Designing a minibinder against a CopG family protein

The target is a ribbon-helix-helix protein of the CopG family from Rhodococcus marinonascens, possibly just one domain of it: MTEEKPGRIPVGRPVGLRFDHETKRSLDLMAAQFGRRRVGAVLRVAARRLVAHPEGIGNALAEQRRLSRGRTPAVYHVRINVHLDEDLLDTIDTIGARVGADRVELMRLAVKRVLSDPGMLEEAVNHEIFRSEKNKTQLLRRHARLQERRRTQLD

The starting design is a 66-residue minibinder: SPLARILARVSAIRRALFRRAWRAFQRRSDGNPEEERRFNFLRRQFIEIRRFERFLERRLRRERRQ

Folding the sequences together gives this model.
């Protein structure tokens, strides 16, 4: 295998999310502050804020559903894939079980909250980018140690 | 360094322009060409200042490697 895409290390579990067109435009504008392909970092911050502030999620969800009454599922046609840490995703699913929503609907709520209150977002997203790079470095070191262990065991 | 001070000022301007562009984006209504033109103007200004900011960031990194 000689053809590899360097520098891409998935951390966490991949999650398929769905948004309407206007939310995608909002995410793209928000992410443009941070550079290319930073929609993922914005989404991860949204997930962390949702988990960090679980109070009132049931009421916020009910309000979102009321405002969305009459919309068909086809309106959420924009698909975005994001990797979320296992602990974060498990907490989102636990919240979902308690309030009767799946992770896709909860993440739409999480994004709406971030886009409605963009204050302090730059700091939070930059911190998320830094944390993600730190996690990649740790995975690379662990992988290097495992490869070295395999090499010595074959002796 | 003079470059670091210039970059700090450019970053503050970029943040202010983003907030104005974001507000204009959130307030625009479907089919209102005047509001769409205002948003596009602010968006373009934000993109231009962000491009200049990135240029300064790269130059500062080079300066610090010496």
């Amino acid at each position: 295998m000689t053809e590899e895409k360097p520098g891409r290390i998935p951390v966490g579990r991949p999650v398929g999310l769905r948004f309407d067109h206007e939310t995608k435009r909002s995410l793209d504008l928000m992410a443009a502050q941070f550079g290319r392909r930073r929609v993922g970092a914005v989404l991860r911050v949204a997930a962390r804020r949702l988990v960090a502030h679980p109070e009132g999620i049931g009421n916020a969800l009910a309000e979102q559903r009321r405002l969305s009454r009459g919309r068909t599922p086809a309106v959420y046609h924009v698909r975005i894939n994001v990797h979320l840490d296992e602990d974060l995703l498990d907490t989102i699913d636990t919240i979902g079980a308690r309030v009767g929503a799946d992770r896709v609907e909860l993440m739409r709520l999480a994004v709406k909250r971030v886009l409605s209150d963009p204050g302090m977002l730059e700091e939070a997203v930059n911190h998320e980018i830094f944390r993600s790079e730190k996690n990649k470095t740790q995975l690379l070191r662990r992988h290097a140690r495992l490869q070295e262990r395999r090499r010595t065991q074959l002796d | 360094s003079p470059l670091a001070r210039i970059l700090a000022r450019v970053s503050a301007i970029r943040r202010a322009l983003f907030r104005r562009a974001w507000r204009a984006f959130q307030r625009r209504s479907d089919g209102n060409p005047e509001e769409e033109r205002r948003f596009n103007f602010l968006r373009r200004q934000f993109i231009e200042i962000r491009r200049f900011e990135r240029f300064l960031e790269r130059r500062l990194r080079r300066e610090r490697r010496q």

The site on the target is mostly helical. It comprises Glu22, Arg25, Ser26, Leu29, Met30, Ala32, Gln33, Phe34, Leu115 and Glu122, along with Gly35 in a loop. The binder faces it with two helices. Every structure and outcome described here is a computational prediction, and none comes from an assay. Each round mutates the best design so far and is compared with it.

1. What does F25H do in the binder's first helix? Predicted affinity increases. Phe25 lies against the target's Arg25, Ser26 and Leu29, and His25 keeps those contacts while adding a hydrogen bond to Ser26. Histidine offers a flat ring with polar nitrogens, which probably suits this partly polar patch better than a plain hydrocarbon ring. The mutation is carried forward.

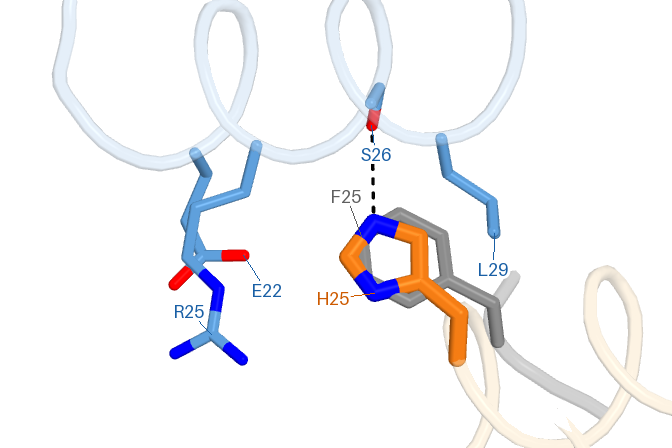
F25H beside the target's Glu22, Arg25, Ser26 and Leu29, with the old side chain gray, the new one orange and target residues blue. Dashes in these pictures mark polar contacts in a single prediction; the text goes by what most predictions agree on, which may be fewer bonds.

2. How does the design respond to S11R + R54E? Computed binding goes up sharply. Position 11, in the first helix, has no lasting contact with the target before or after. Position 54, in the second, goes from no contact to grazing the target's Gly35. Elsewhere, the binder's Arg14 gains a hydrogen bond to the target's Gln33. These modest changes hardly explain so large a gain, and neither mutation can be credited separately. Both are kept.

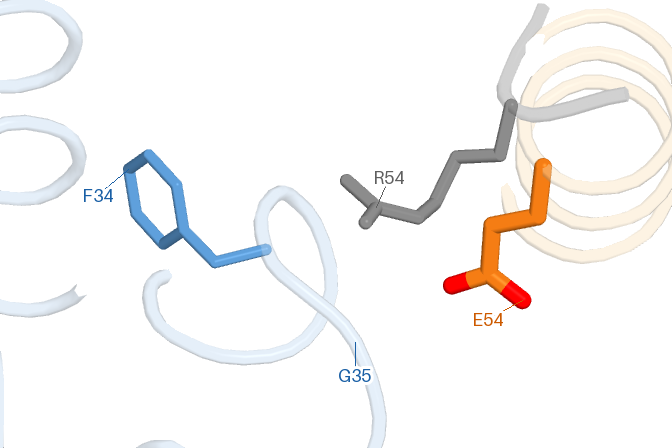
R54E with the target's Phe34 and Gly35.

3. What follows from R15H + F39M + R43E + R50D? The set is predicted to be tolerated, with binding about level, although the interface rearranges. His15 gives up the salt bridge from Arg15 to the target's Glu122, and Met39 only brushes the Leu29 that Phe39 rests on. Glu43 forms a salt bridge with the target's Arg25, while Asp50 leaves Gln33 for the target's Arg36. The binder's Arg14 also shifts from Glu122 toward Ala32, Gln33 and Gly35, and its Trp22 loses Leu115. Placing acids beside target arginines may offset the losses. The best design so far is unchanged.

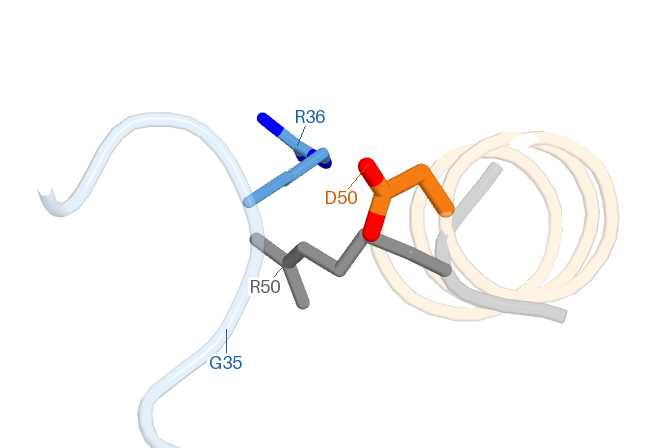
R50D near the target's Gly35 and Arg36, with the old binder superimposed on the new pose.

4. Where does F18S + R28Y lead? Predicted affinity decreases steeply, and the variant cannot be placed on the target with confidence. The binder's Phe18 normally covers the target's Leu29, Met30 and Gln33, a surface that a small, polar serine could hardly fill. Tyr28 removes a salt bridge to the target's Glu22, as well as a positive charge close to its Arg25. This round alone cannot separate the two effects, and the pair is dropped.

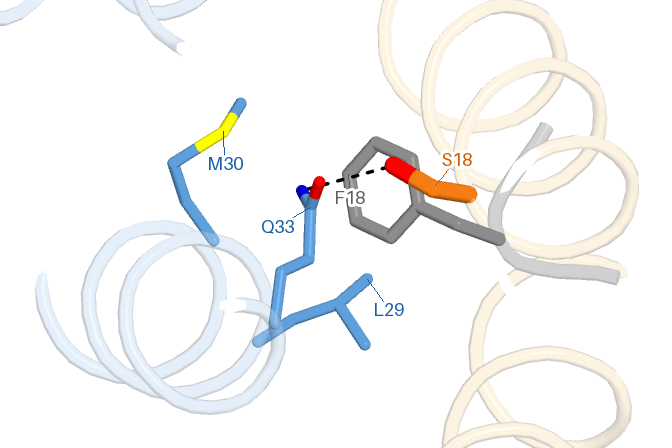
F18S with the target's Leu29, Met30 and Gln33.

5. How does R14L + R28E + F39Y + F46V fare? The combination is predicted to be highly damaging and yields no reliable model of the complex. Leu14 cannot reproduce the polar bonds from Arg14 to the target's Gln33 and Glu122. Glu28 puts an acid where arginine paired with the target's Glu22. In the second helix, Tyr39 adds a hydroxyl to a ring that lay on Leu29, and Val46 replaces a much larger side chain spanning Leu29, Ala32 and Gln33. Any of these could contribute, and none is kept.

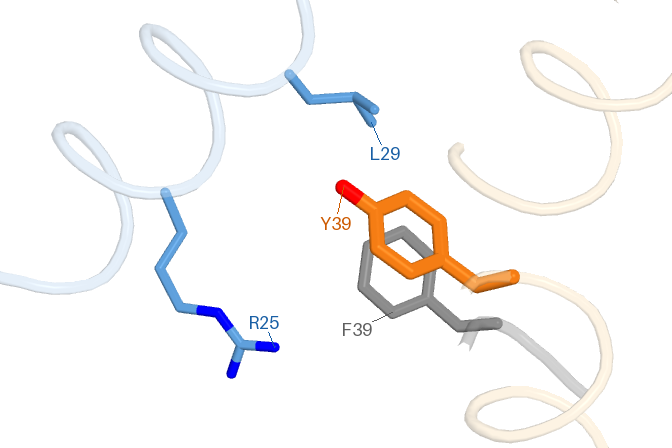
F39Y near the target's Arg25 and Leu29, with the variant superimposed on the earlier design's pose.

6. What is the effect of F39Y + R50H, both in the second helix? Computed binding goes far down, again without a dependable pose. The binder's Arg50 lies along the target's Gln33 and hydrogen bonds to its backbone, which the shorter histidine may not reach. Yet round 3 loses that bond at no net cost, in a rearranged interface. The hydroxyl of Tyr39 beside the target's Leu29 is another suspect, but it is never tested alone. The variant is discarded.

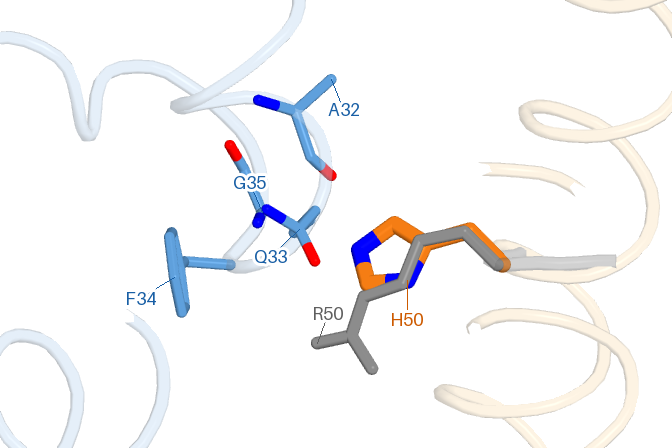
R50H by the target's Ala32, Gln33, Phe34 and Gly35, with the variant overlaid on the earlier design's pose.

7. What comes of R14H + H25N + R28D + R43F? These mutations are predicted to diminish binding greatly, leaving the binder's position uncertain. His14 lacks the reach and dependable charge that Arg14 brings to the target's Glu122. Asn25 can still form hydrogen bonds but has no ring to lay against Arg25, Ser26 and Leu29. Asp28 could repel the target's Glu22, and Phe43 adds bulk where arginine only skimmed Leu29. The cause cannot be narrowed further, and the set is left behind.

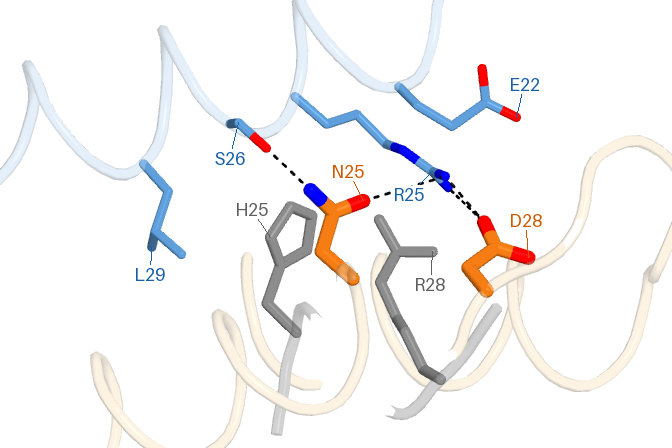
H25N + R28D with the target's Glu22, Arg25, Ser26 and Leu29.

8. What happens with D30S? Predicted affinity holds roughly steady. Neither aspartate nor serine at this first-helix position makes a stable contact with the target, so the lost charge presumably has little bearing on the interface. The binder keeps Asp30.

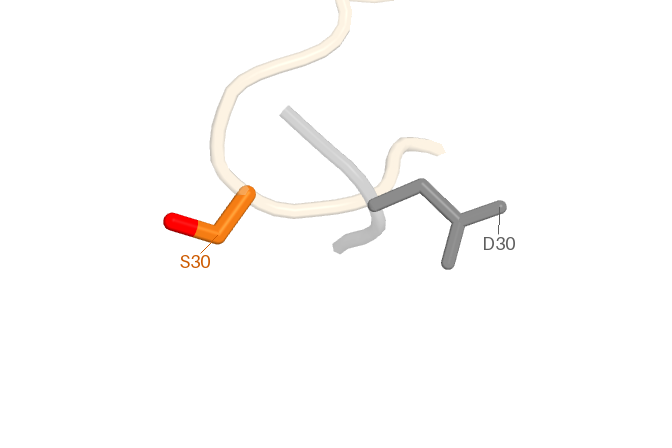
D30S, with the old binder overlaid on the new pose and no target residue near enough to draw.

9. How does R15E + H25Y turn out? Predicted affinity decreases by a wide margin, and no convincing bound arrangement emerges. Glu15 replaces the salt bridge to the target's Glu122 with a possible repulsion between acids. Tyr25 is longer than histidine and may be unable to keep the hydrogen bond to the target's Ser26. Either could be responsible, and neither is adopted.

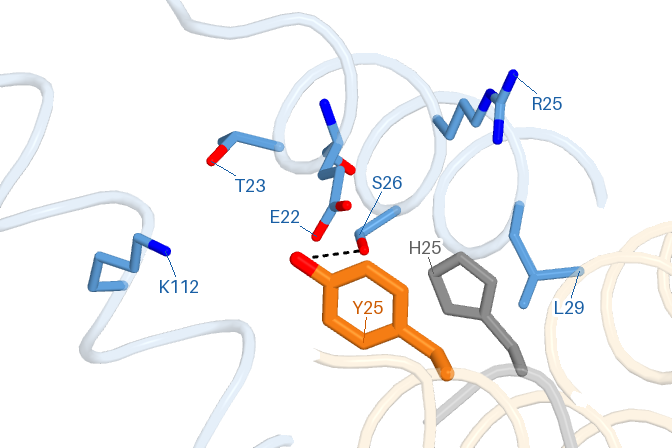
H25Y among the target's Glu22, Thr23, Arg25, Ser26, Leu29 and Lys112.

10. What does R20L change? It is predicted to be tolerated, with no clear gain or loss. This first-helix position stays clear of the target with either side chain. The hydrogen bond from the binder's Arg14 to the target's Gln33 disappears, which suggests that this bond alone is not decisive. Arg20 stays.

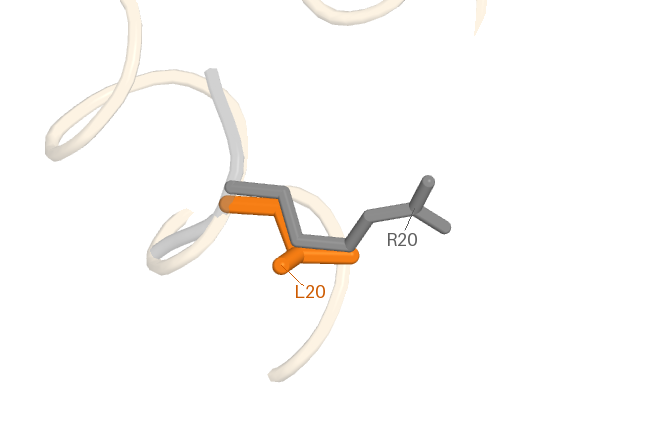
R20L, with no target residue close enough to show.

11. What results from F18N + A21V? Computed binding goes down heavily, and the model offers no trustworthy pose. Asparagine puts a small polar amide where the binder's Phe18 covered the target's Leu29, Met30 and Gln33. Ala21 sits just within reach of Leu29, so a branched valine might crowd it, and valine is also less at home in a helix. Loss of the ring is a plausible cause, though not isolated here. Both mutations are dropped.

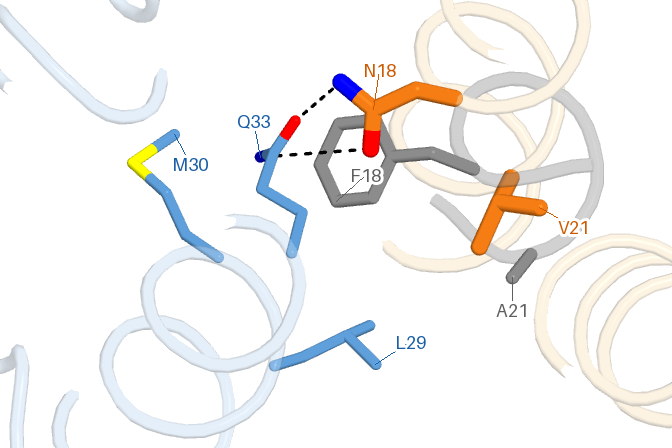
F18N + A21V with the target's Leu29, Met30 and Gln33.

12. What does F18S do by itself? It is predicted to be severely damaging, and the binder again finds no secure placement. This mutation is therefore enough to account for round 4. Together with round 11, it suggests that the target's Leu29, Met30 and Gln33 need a large nonpolar side chain lying across them. The binder retains Phe18.

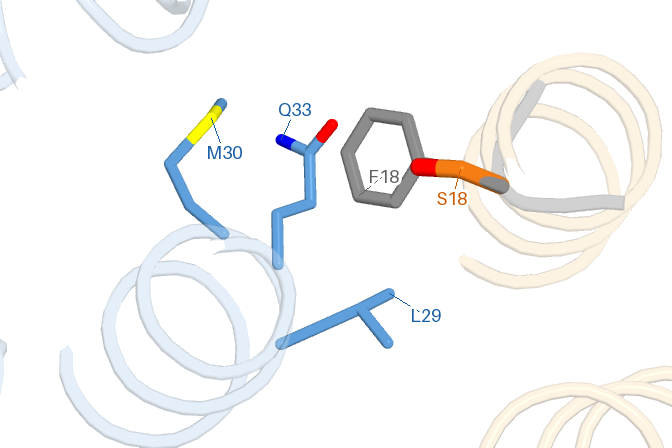
F18S facing the target's Leu29, Met30 and Gln33, with the variant superimposed on the earlier design's pose.

13. How does Q45E + I49V affect the design? Computed binding hardly moves. The pair adds a negative charge and trims a nonpolar side chain in the second helix, but neither position engages the target before or after. The best design so far stands.

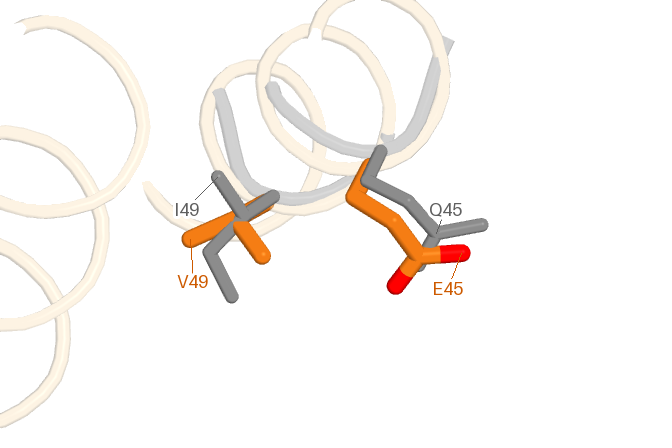
Q45E + I49V, with no target residue within drawing range.

14. What about E35V + N40R + E48R + F52V? This set is predicted to boost binding. All four positions are in the second helix, and none has a persistent target contact in either form. Two salt bridges are actually lost, from the binder's Arg28 to the target's Glu22 and from the binder's Glu36 to the target's Arg25. The contacts do not explain the gain. The binder becomes more positive and its helices may settle differently, but that is conjecture. All four mutations are carried forward.

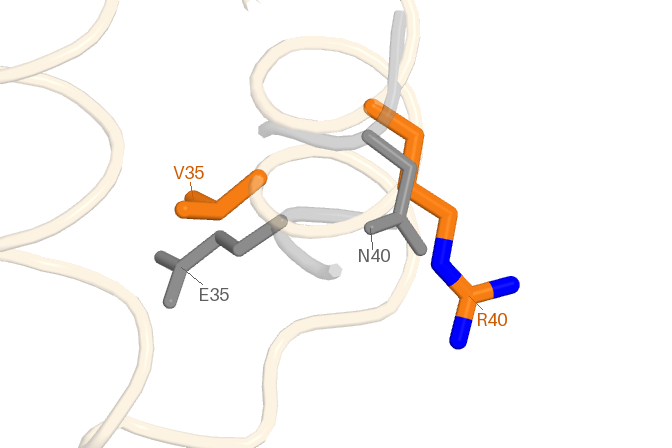
E35V + N40R, with no target residue near enough to appear.

15. What is the outcome of R15K? Predicted affinity decreases. The binder's Arg15 forms a salt bridge with the target's Glu122, whereas Lys15 makes only glancing contact despite having the same charge. Arginine's longer reach and broad guanidinium group probably suit the gap better. Round 3 does without this bridge, but it gains other contacts that may compensate. Arg15 remains.

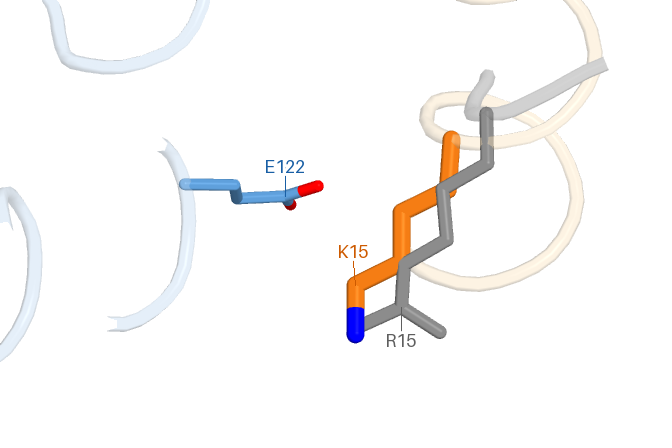
R15K and the target's Glu122.

16. How does the binder take W22L + R28D + F46M + E54T? Computed binding goes down a long way. The binder's Trp22 spans the target's Ser26, Leu29, Met30 and Leu115, while Leu22 merely grazes the first two. Met46 keeps Leu29 and Ala32 but loses Gln33. Asp28 only brushes the target's Arg25, and Thr54 loses touch with Gly35. The binder's Arg50 also loses its backbone hydrogen bond. New contacts from the binder's Arg14 to Gln33, and from its Glu36 and Phe39 to Arg25, do not make up the difference. Reduced aromatic coverage is a likely cause, though no single mutation can be blamed. The set is not kept.

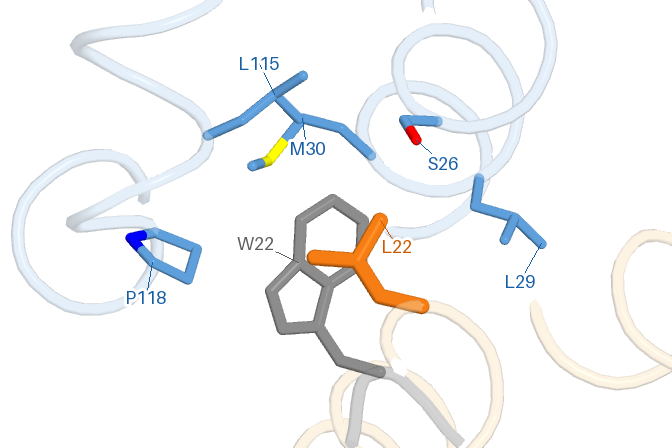
W22L with the target's Ser26, Leu29, Met30, Leu115 and Pro118.

17. Where does R14P + H25L + R28K + R50L leave the design? It is predicted to diminish binding drastically, with no credible pose. Proline removes the bonds from Arg14 to the target's Gln33 and Glu122 and may kink the first helix. The side chain of Leu25 cannot hydrogen bond to Ser26, nor that of Leu50 to the Gln33 backbone. Lys28 preserves the positive charge near the target's Arg25. The effects cannot be disentangled, and the variant is set aside.

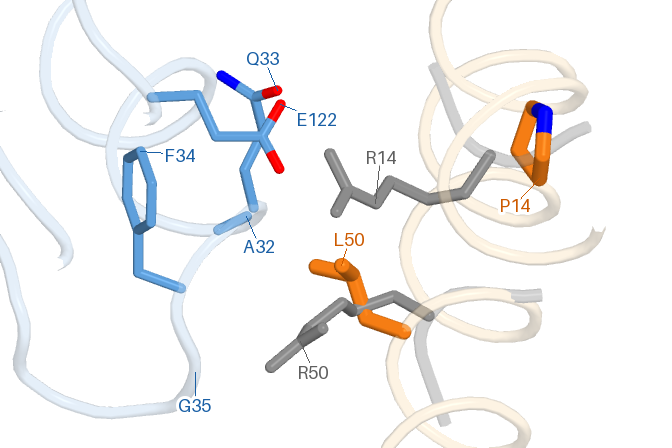
R50L + R14P with the target's Ala32, Gln33, Phe34, Gly35 and Glu122, the variant overlaid on the earlier design's pose.

18. What does R61A do? Predicted affinity is essentially unchanged. Position 61 lies toward the end of the second helix and does not engage the target as either arginine or alanine. The mutation is not carried forward.

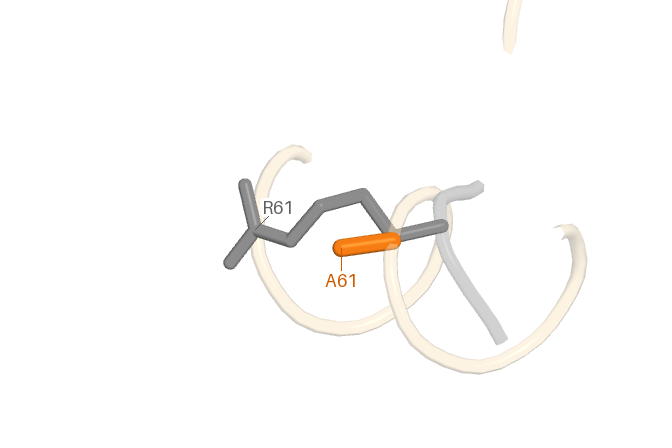
R61A, with no target residue close enough to be drawn.

The best design overall comes from round 14 and carries S11R + F25H + E35V + N40R + E48R + F52V + R54E. Its interface is modelled with confidence, and its predicted affinity is far above that of the starting design.

Its sequence is: SPLARILARVRAIRRALFRRAWRAHQRRSDGNPEVERRFRFLRRQFIRIRRVEEFLERRLRRERRQ

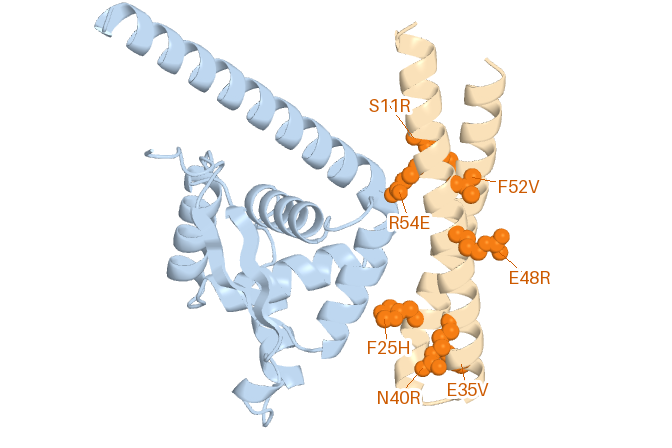
The whole final complex, with the target pale blue, the binder pale orange and the side chains that differ from the start as orange spheres.

The predictions favor a binder that surrounds the target's Leu29 with aromatic side chains. The binder's Phe18, which also covers Met30 and Gln33, has the clearest support. Trp22 extends the patch to Leu115, and Phe39 and Phe46 close in from the second helix, although these three are only changed in combinations.

Around that core, the predictions favor well-placed polar groups. At binder position 25, histidine both packs and hydrogen bonds to the target's Ser26. At position 15, arginine is preferred to lysine for reaching Glu122. Arg14 links to Gln33 and Glu122, and Arg50 meets the Gln33 backbone and Phe34, though neither is tested alone. Every variant that changes Arg28 is predicted to bind far more weakly, but each has other mutations too, so its role is unresolved.

The predictions argue against small polar residues at position 18, and more tentatively against shrinking Trp22 or Phe46, putting tyrosine at 39 or placing an acid at 15. Positions 20, 30, 45, 49 and 61 accept the substitutions tried. Other positions away from the interface are worth varying, since two of the three predicted gains come from residues that hardly contact the target, if at all.